The target is a protein from Rhodoferax ferrireducens annotated as containing an antitoxin Xre/MbcA/ParS-like toxin-binding domain. The sequence used here may represent just one domain of it.

Target sequence: MNSPKGTASPHDAAFDTLLAIAHQMLQDNADAQAMDFDVVTWLTTWIEQPLPALGGVTPASLMVTQAGVELVSDVLKSMASGAYR

The binder was a nanobody (VHH) of 118 residues, numbered sequentially along the chain rather than by an antibody scheme.

Starting design: QVQLVEYGGGSVQAGGYLRLSCVASGSLSSFNTVGWYRQAPGKERELVASITSSGSTNYADSVKGRFTISRDNAKNTVYLQMNSLKPEDTAVYYCAARSFRNPLPLYWGQGTQVTVSS

Here is the predicted structure of the unmutated complex.
Amino acid sequence: MNSPKGTASPHDAAFDTLLAIAHQMLQDNADAQAMDFDVVTWLTTWIEQPLPALGGVTPASLMVTQAGVELVSDVLKSMASGAYR
Amino acid sequence: QVQLVEYGGGSVQAGGYLRLSCVASGSLSSFNTVGWYRQAPGKERELVASITSSGSTNYADSVKGRFTISRDNAKNTVYLQMNSLKPEDTAVYYCAARSFRNPLPLYWGQGTQVTVSS
Repeated sequence: MNSPKGTASPHDAAFDTLLAIAHQMLQDNADAQAMDFDVVTWLTTWIEQPLPALGGVTPASLMVTQAGVELVSDVLKSMASGAYR
Repeated sequence: QVQLVEYGGGSVQAGGYLRLSCVASGSLSSFNTVGWYRQAPGKERELVASITSSGSTNYADSVKGRFTISRDNAKNTVYLQMNSLKPEDTAVYYCAARSFRNPLPLYWGQGTQVTVSS
């Protein structure tokens, strides 16, 4: 159970790293008139979905190591570049 | 494939009101954000109002205080209440959405005409 106060856990830090990437992805792909998007809710859902790019495991399962966070970050960045679908 | 259908357009006099409905054929919960755009003849399409799945709203300055967006997940419907209508509000109104599964593209309805006569 994550603490609601005080220092961020490693999983919270991993989530924040991914959140920054997701914000950039949506900002880079929005036109001036684009609707708002609830990025936190989206990312919370996305990390629980099995992904083919990860061999069918969830991003959340990999976010417990630095190497896992890097792999998930790469998948998320590839979505921003249009390389991942 | 279009999964959004607009209802409630029509003609009214300036100062009148209309309520638009955007009905999702699937579950509204599959959309992160739903909103309304409008396009007047010869003009670019503009965002009018949006509402996120968490209930956060945003409005164009030209409609603040006159229009209210709301969502009813049980009815799979997003509403745009338009009060104090002006001739400048005349446009085709489009429902649009961004989904959780495919967050980059917009999904569009077919549009409904709103005409406000002076």

The site on the target combined helices and loops. A22, M25, L26, W42, L76 and M79 formed a hydrophobic group on the helices, near a stretch from N29 to F37 that mixed polar residues, such as D31 and D36, with the nonpolar M35 and F37. In the starting model, the nanobody met this surface with all of its CDR loops and part of its framework.

All structures and outcomes here were computed, and none was confirmed by experiment. Each variant carried one edit and was compared with the template, meaning the best design up to that point.

## Variant 1: L106->Y

The edit L106->Y, in CDR3, came out behind in the prediction. Leucine had only grazed the target's M35, whereas tyrosine lay against it and hydrogen bonded to its backbone. The added contacts do not explain the decline, though a rigid aromatic ring may have been awkward to accommodate here. The starting design remained the template.

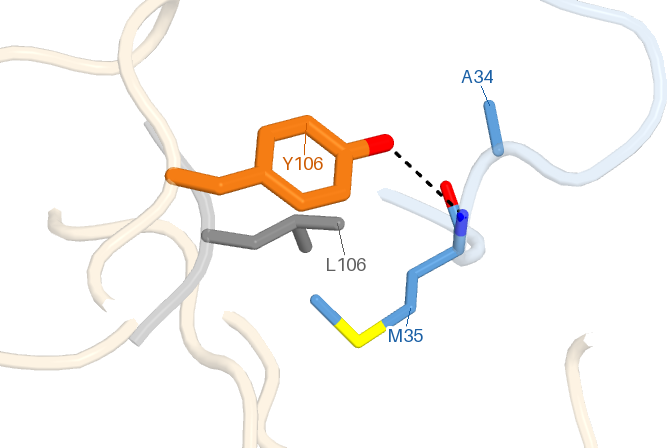
L106->Y beside the target's A34 and M35, with the old side chain in gray, the new one in orange and target residues in blue. These views use one predicted model apiece and draw its polar contacts as dashes; the description keeps to bonds found in a majority of the models.

## Variant 2: P105->T

With P105->T, also in CDR3, the modelled interface improved. Neither proline nor threonine made a consistent contact with the target, so the effect was presumably indirect. Proline restricts the backbone, and replacing it may have let neighboring loop residues settle more comfortably. T105 was carried forward.

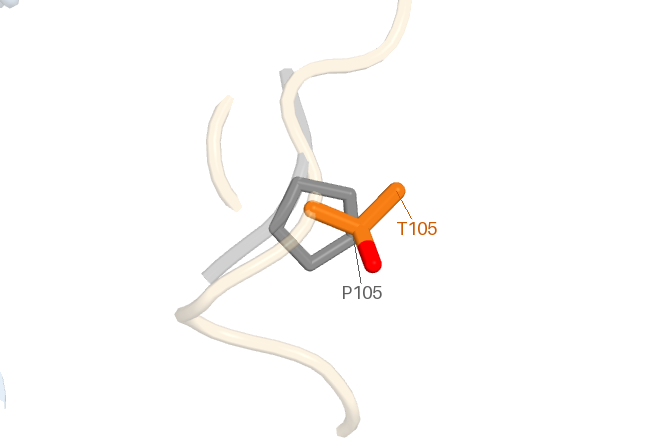
P105->T, with no target residue near enough to be drawn.

## Variant 3: P103->M

Changing CDR3 by P103->M gave a much poorer predicted binder. Proline had rested against the target's L26, F37 and W42. Methionine kept F37 and W42 and reached A22 and M25 in place of L26. Elsewhere, the binder's L104 picked up the target's A80, while the binder's R98 stopped lying against M35.

Methionine is chemically suited to such nonpolar neighbors, so the cost may have come from trading a compact ring that braces the loop for a long, flexible chain. P103 stayed.

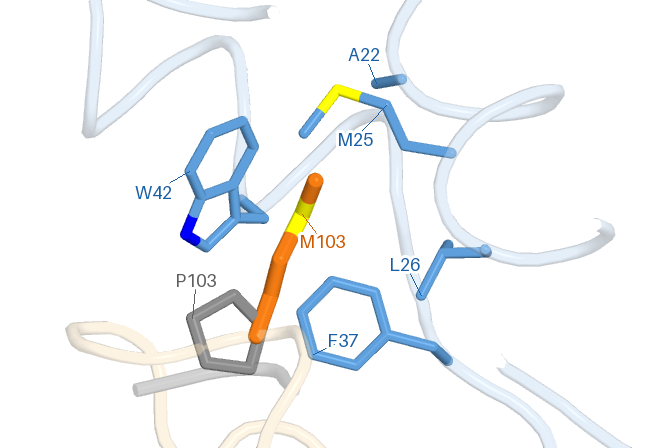
P103->M among the target's A22, M25, L26, F37 and W42.

## Variant 4: F100->Y

The CDR3 edit F100->Y ranked far worse. Both rings sat against the target's T41 and W42, and both residues hydrogen bonded to W42 through their own backbone. Nearby, the binder's P103 lost the target's L26 and its L104 gained M25.

These small changes hardly account for so large a drop. One possibility is that the added hydroxyl, which found no hydrogen bond partner on the target, nudged the loop out of its preferred position. The template kept F100.

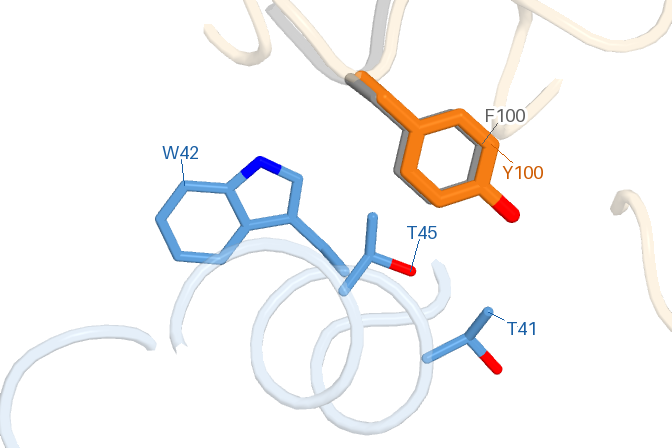
F100->Y next to the target's T41, W42 and T45.

## Variant 5: L104->F

L104->F, in CDR3, came out ahead in the prediction. In the template, leucine had touched only the target's L26. Phenylalanine nestled among A22, M25, L26, W42, L76 and M79, and its backbone hydrogen bonded to N29. The broad ring appeared to fill a hydrophobic pocket that leucine had only skimmed.

The whole pose shifted as well. In the binder's framework, Y37 now leaned on the target's D31 and hydrogen bonded to its backbone, and R45 formed a salt bridge with the same aspartate. In exchange, the binder's N32 lost its contacts with D38, and its T33 lost a hydrogen bond to the backbone of D36. F104 joined T105 in the template.

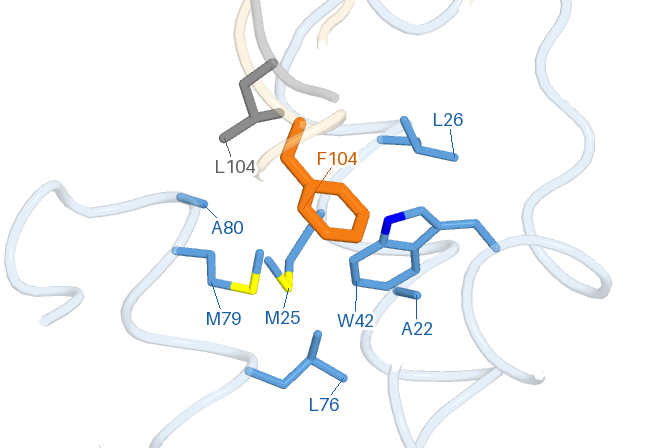
L104->F among the target's A22, M25, L26, W42, L76, M79 and A80.

## Variant 6: T33->V

After T33->V in CDR1, the modelled interface deteriorated sharply. Valine, which is close to threonine in shape but lacks its hydroxyl, still touched the target's M35. The larger changes lay elsewhere. The binder's Y37 and R45 both let go of D31, its Y37 and L47 moved onto the target's Q33, and its S50 met M35.

A purely nonpolar side chain may be a poor match for this spot near the target's exposed loop backbone, although the local contacts do not show why D31 was released. The edit was dropped.

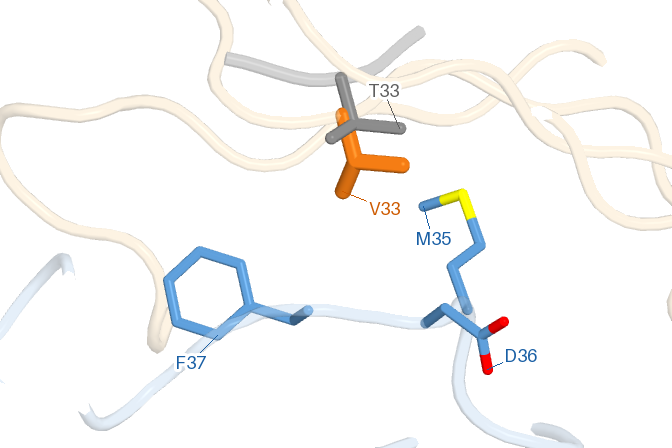
T33->V beside the target's M35, D36 and F37.

## Variant 7: L106->T

The variant with L106->T in CDR3 fell far behind in the prediction. In the template's shifted pose, L106 lay against the target's D31 and A32. Threonine lost both and merely brushed N29, probably because it was too short and polar to cover the same surface.

There were gains elsewhere: the binder's T33 and Y37 hydrogen bonded to the backbones of the target's D36 and M35, respectively, and F104 reached A80. They did not compensate, and L106 was retained.

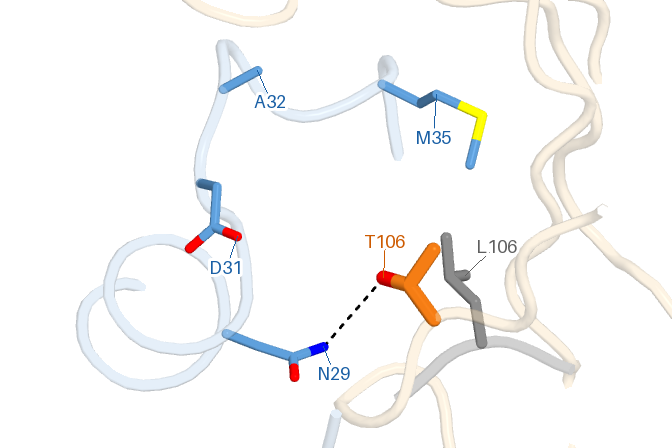
L106->T near the target's N29, D31, A32 and M35.

## Variant 8: F104->T

F104->T made the nanobody a far poorer predicted binder. Where phenylalanine had filled the hydrophobic pocket, threonine kept only a glancing contact with the target's L26, and the backbone hydrogen bond to N29 disappeared.

The pose shifted too. The binder's N32 and T33 recovered their earlier contacts with the target's D38 and D36, while its Y37 and R45 lost D31. This reversal suggests that the ring at 104 helped set the orientation of the whole nanobody. The template was unchanged.

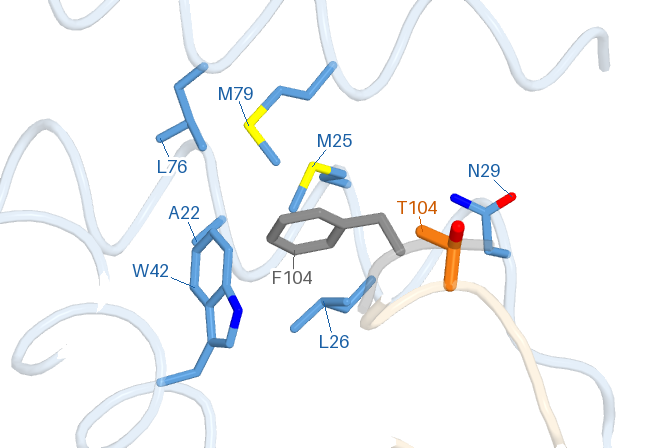
F104->T with the target's A22, M25, L26, N29, W42, L76 and M79.

## Variant 9: P103->E

With P103->E, the design ranked far worse. Proline had sat against the target's F37 and W42, but the glutamate variant could not be placed reliably on the target, so no new contacts can be described. A negative charge is likely to be costly against those aromatic residues. Like methionine before it, glutamate also removed proline's restraint on the loop. P103 was kept.

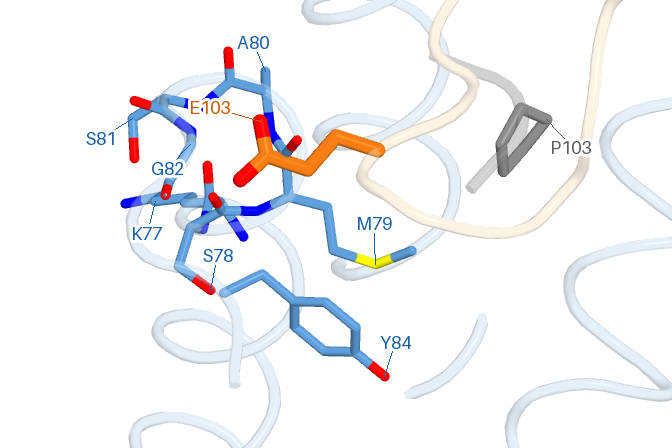
P103->E, with the variant laid onto the template's pose and the target's residues K77 to G82 and Y84 drawn.

## Variant 10: T33->Q

The CDR1 edit T33->Q produced a better predicted binder. Glutamine preserved threonine's contact with the target's M35 and added a hydrogen bond to the backbone of D36. The binder's S50 also came to rest against M35.

Threonine had made a bond to D36 in the starting design but lost it when the pose shifted. Glutamine's longer arm plausibly spanned the new distance, with an amide that valine could not offer. The binder's Q33 entered the template alongside F104 and T105.

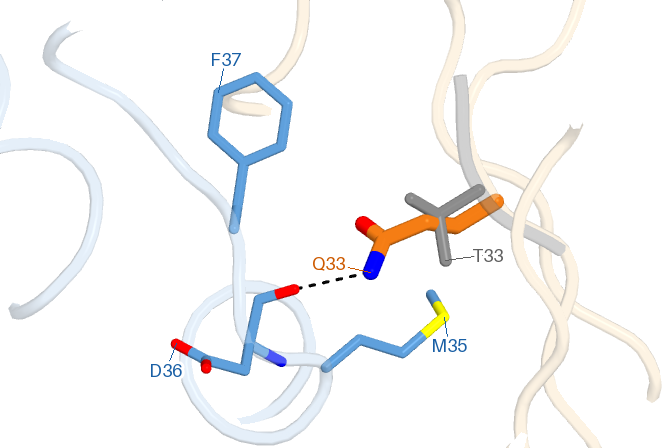
T33->Q beside the target's M35, D36 and F37.

## Variant 11: N102->F

The modelled interface deteriorated with N102->F in CDR3. Asparagine had lain against the target's M79 and hydrogen bonded to its backbone. Phenylalanine, whose side chain cannot make that bond, only skimmed M79, and the binder's F104 lost its own contact with that residue. This edge of the pocket seemed better served by a small polar group than by more hydrophobic bulk, and N102 stayed.

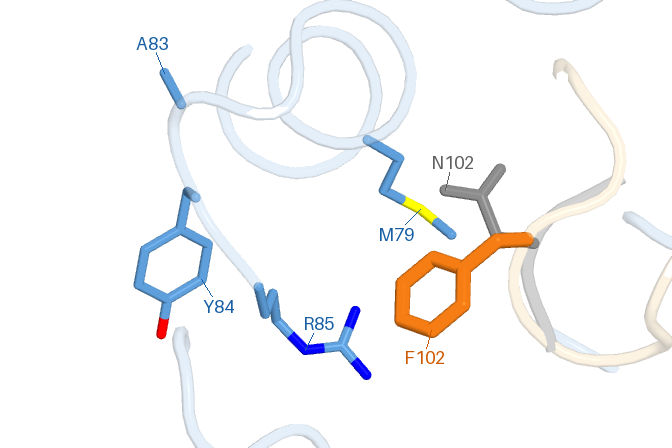
N102->F near the target's M79, A83, Y84 and R85.

## Variant 12: V34->I

V34->I, in CDR1, left the ranking about the same. Valine and isoleucine each made only marginal contact with the target's M35. This position usually points into a nanobody's core, which would explain why an extra carbon mattered little to the interface. The template kept valine.

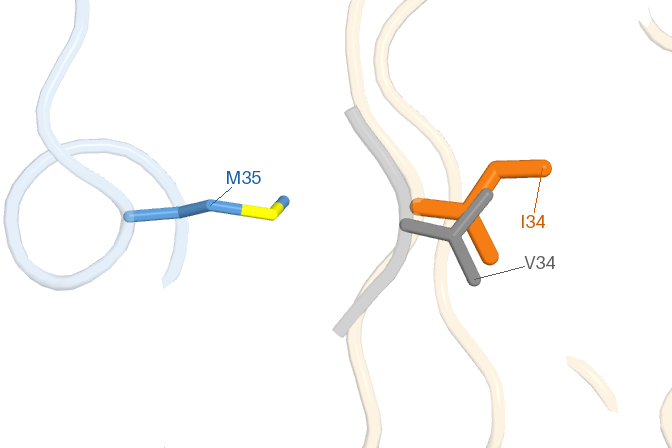
V34->I with the target's M35.

## Variant 13: F104->L

Returning to the original residue with F104->L came out far behind in the prediction. Leucine touched the target's M25, L26, N29, M79 and A80, but gave up A22, W42, L76 and the backbone hydrogen bond to N29. The binder's Y37 and R45 again lost D31. New contacts from its Y37 to the target's A34 backbone, R98 to M35 and F100 to W42 did not offset this.

Hydrophobicity alone was apparently insufficient, and the pocket seemed to need the ring's size and flat shape. F104 remained.

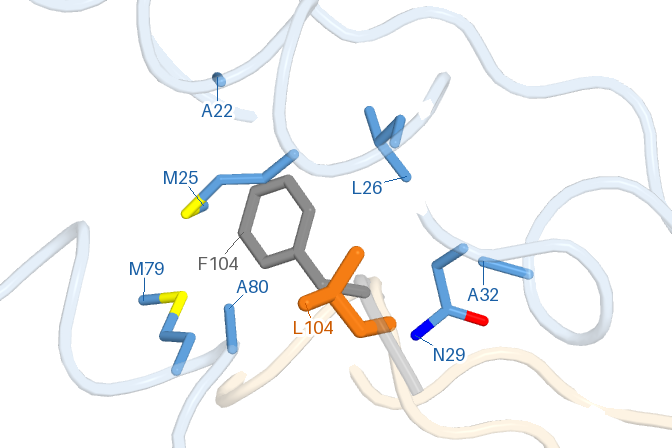
F104->L among the target's A22, M25, L26, N29, A32, M79 and A80.

## Variant 14: F104->D

F104->D ranked far worse than the template. The prediction gave no dependable arrangement of the complex to compare with phenylalanine's seat in the pocket. Aspartate is short and charged, so it would probably leave that nonpolar space unfilled and be costly to bury there. It was not adopted.

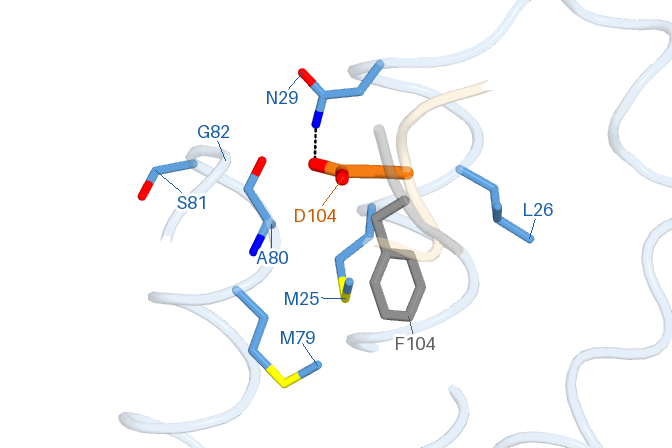
F104->D shown with the target's M25, L26, N29 and M79 to G82.

## Variant 15: G35->A

The prediction was essentially unchanged by G35->A in CDR1. The binder's glycine had been just within reach of the target's M35, and alanine's methyl group made firmer contact. Meanwhile, the binder's L47 lost its contact with that methionine, so one interaction may simply have replaced another. Glycine stayed in the template.

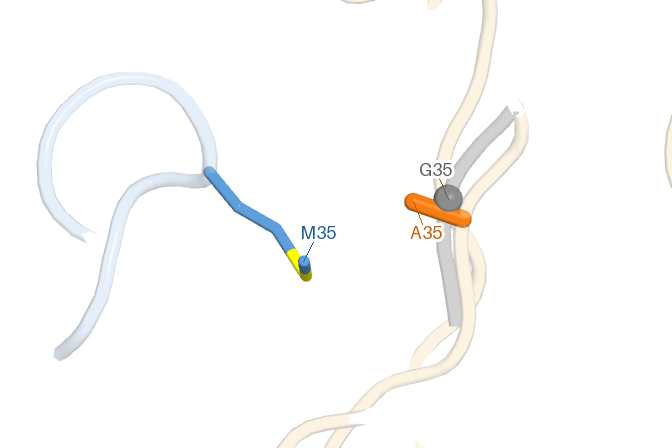
G35->A next to the target's M35.

## Variant 16: F104->G

Under F104->G, the modelled interface deteriorated greatly. The backbone hydrogen bond to the target's N29 survived, but all of the ring's pocket contacts vanished. The binder's P103 gained M25, while its N102 no longer lay against M79. Since the backbone bond could not sustain the result, the side chain most likely supplied the benefit at this position. The template held on to F104.

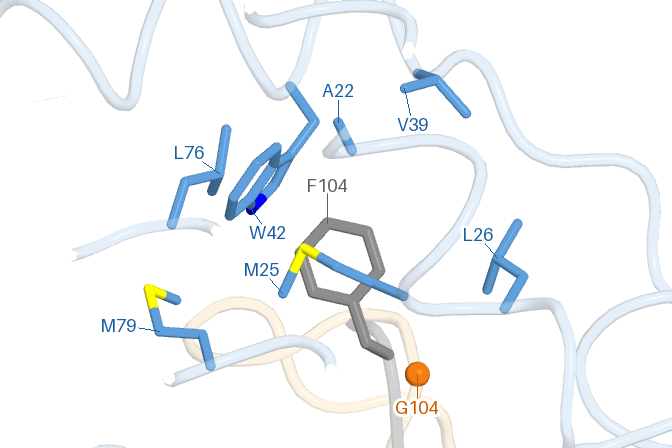
F104->G with the target's A22, M25, L26, V39, W42, L76 and M79.

## Variant 17: L106->I

The CDR3 edit L106->I gave a much poorer predicted binder. Leucine in this template touched the target's D31, A32 and M35, while isoleucine kept D31 and A32 but missed M35.

That is a modest change for such a large effect. Isoleucine, like threonine, branches close to the backbone, which may have hindered the fit or altered the loop. Together with the tyrosine result, this pointed to a preference for leucine's particular shape, and L106 was kept.

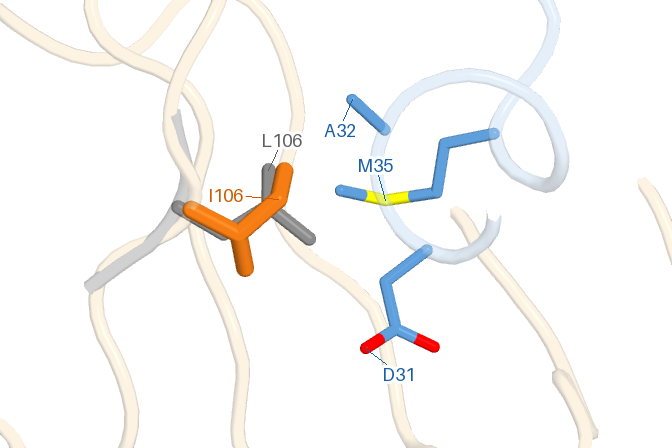
L106->I beside the target's D31, A32 and M35.

## What the predictions favor

The best design overall was variant 10, which combined P105->T, L104->F and T33->Q. It ranked far better than the starting design, and its interface was predicted with confidence.

Final design: QVQLVEYGGGSVQAGGYLRLSCVASGSLSSFNQVGWYRQAPGKERELVASITSSGSTNYADSVKGRFTISRDNAKNTVYLQMNSLKPEDTAVYYCAARSFRNPFTLYWGQGTQVTVSS

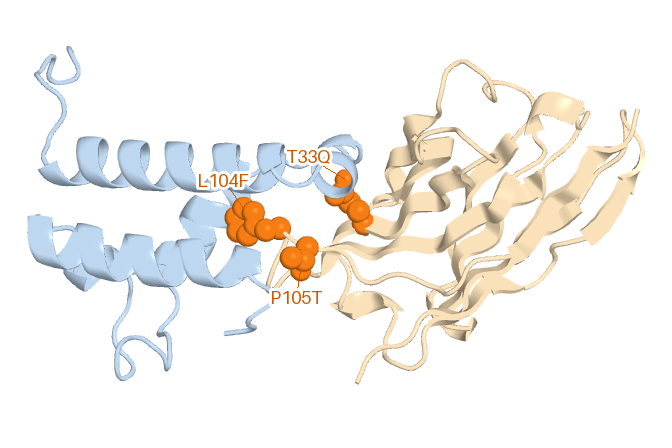
The final complex, with the target in pale blue, the binder in pale orange and the side chains that differ from the start as orange spheres.

Above all, the predictions favor phenylalanine at binder position 104, filling the pocket formed by the target's A22, M25, L26, W42, L76 and M79. Around it, they favor a compact proline at 103 against F37 and W42, a polar asparagine at 102 for the backbone of M79, and phenylalanine over tyrosine at 100. Threonine is preferred to proline at 105, apparently through its effect on the loop.

Along the target's stretch from D31 to D36, they favor leucine at binder position 106 and glutamine at 33, whose long polar side chain can reach the D36 backbone. The framework's Y37 and R45 hold the target's D31 in the best model, and the binder's R98 hydrogen bonds to the backbone of A32 and M35, though none of these three was edited. The small additions tried at binder positions 34 and 35 made little difference.

The predictions argue against smaller side chains at 104, negative charge at 103 or 104, methionine at 103, an aromatic ring at 102, valine at 33, and tyrosine, threonine or isoleucine at 106. In these models, the target rewarded a well-filled pocket with polar groups positioned to meet the backbone around it, and extra contacts alone did not ensure a better design.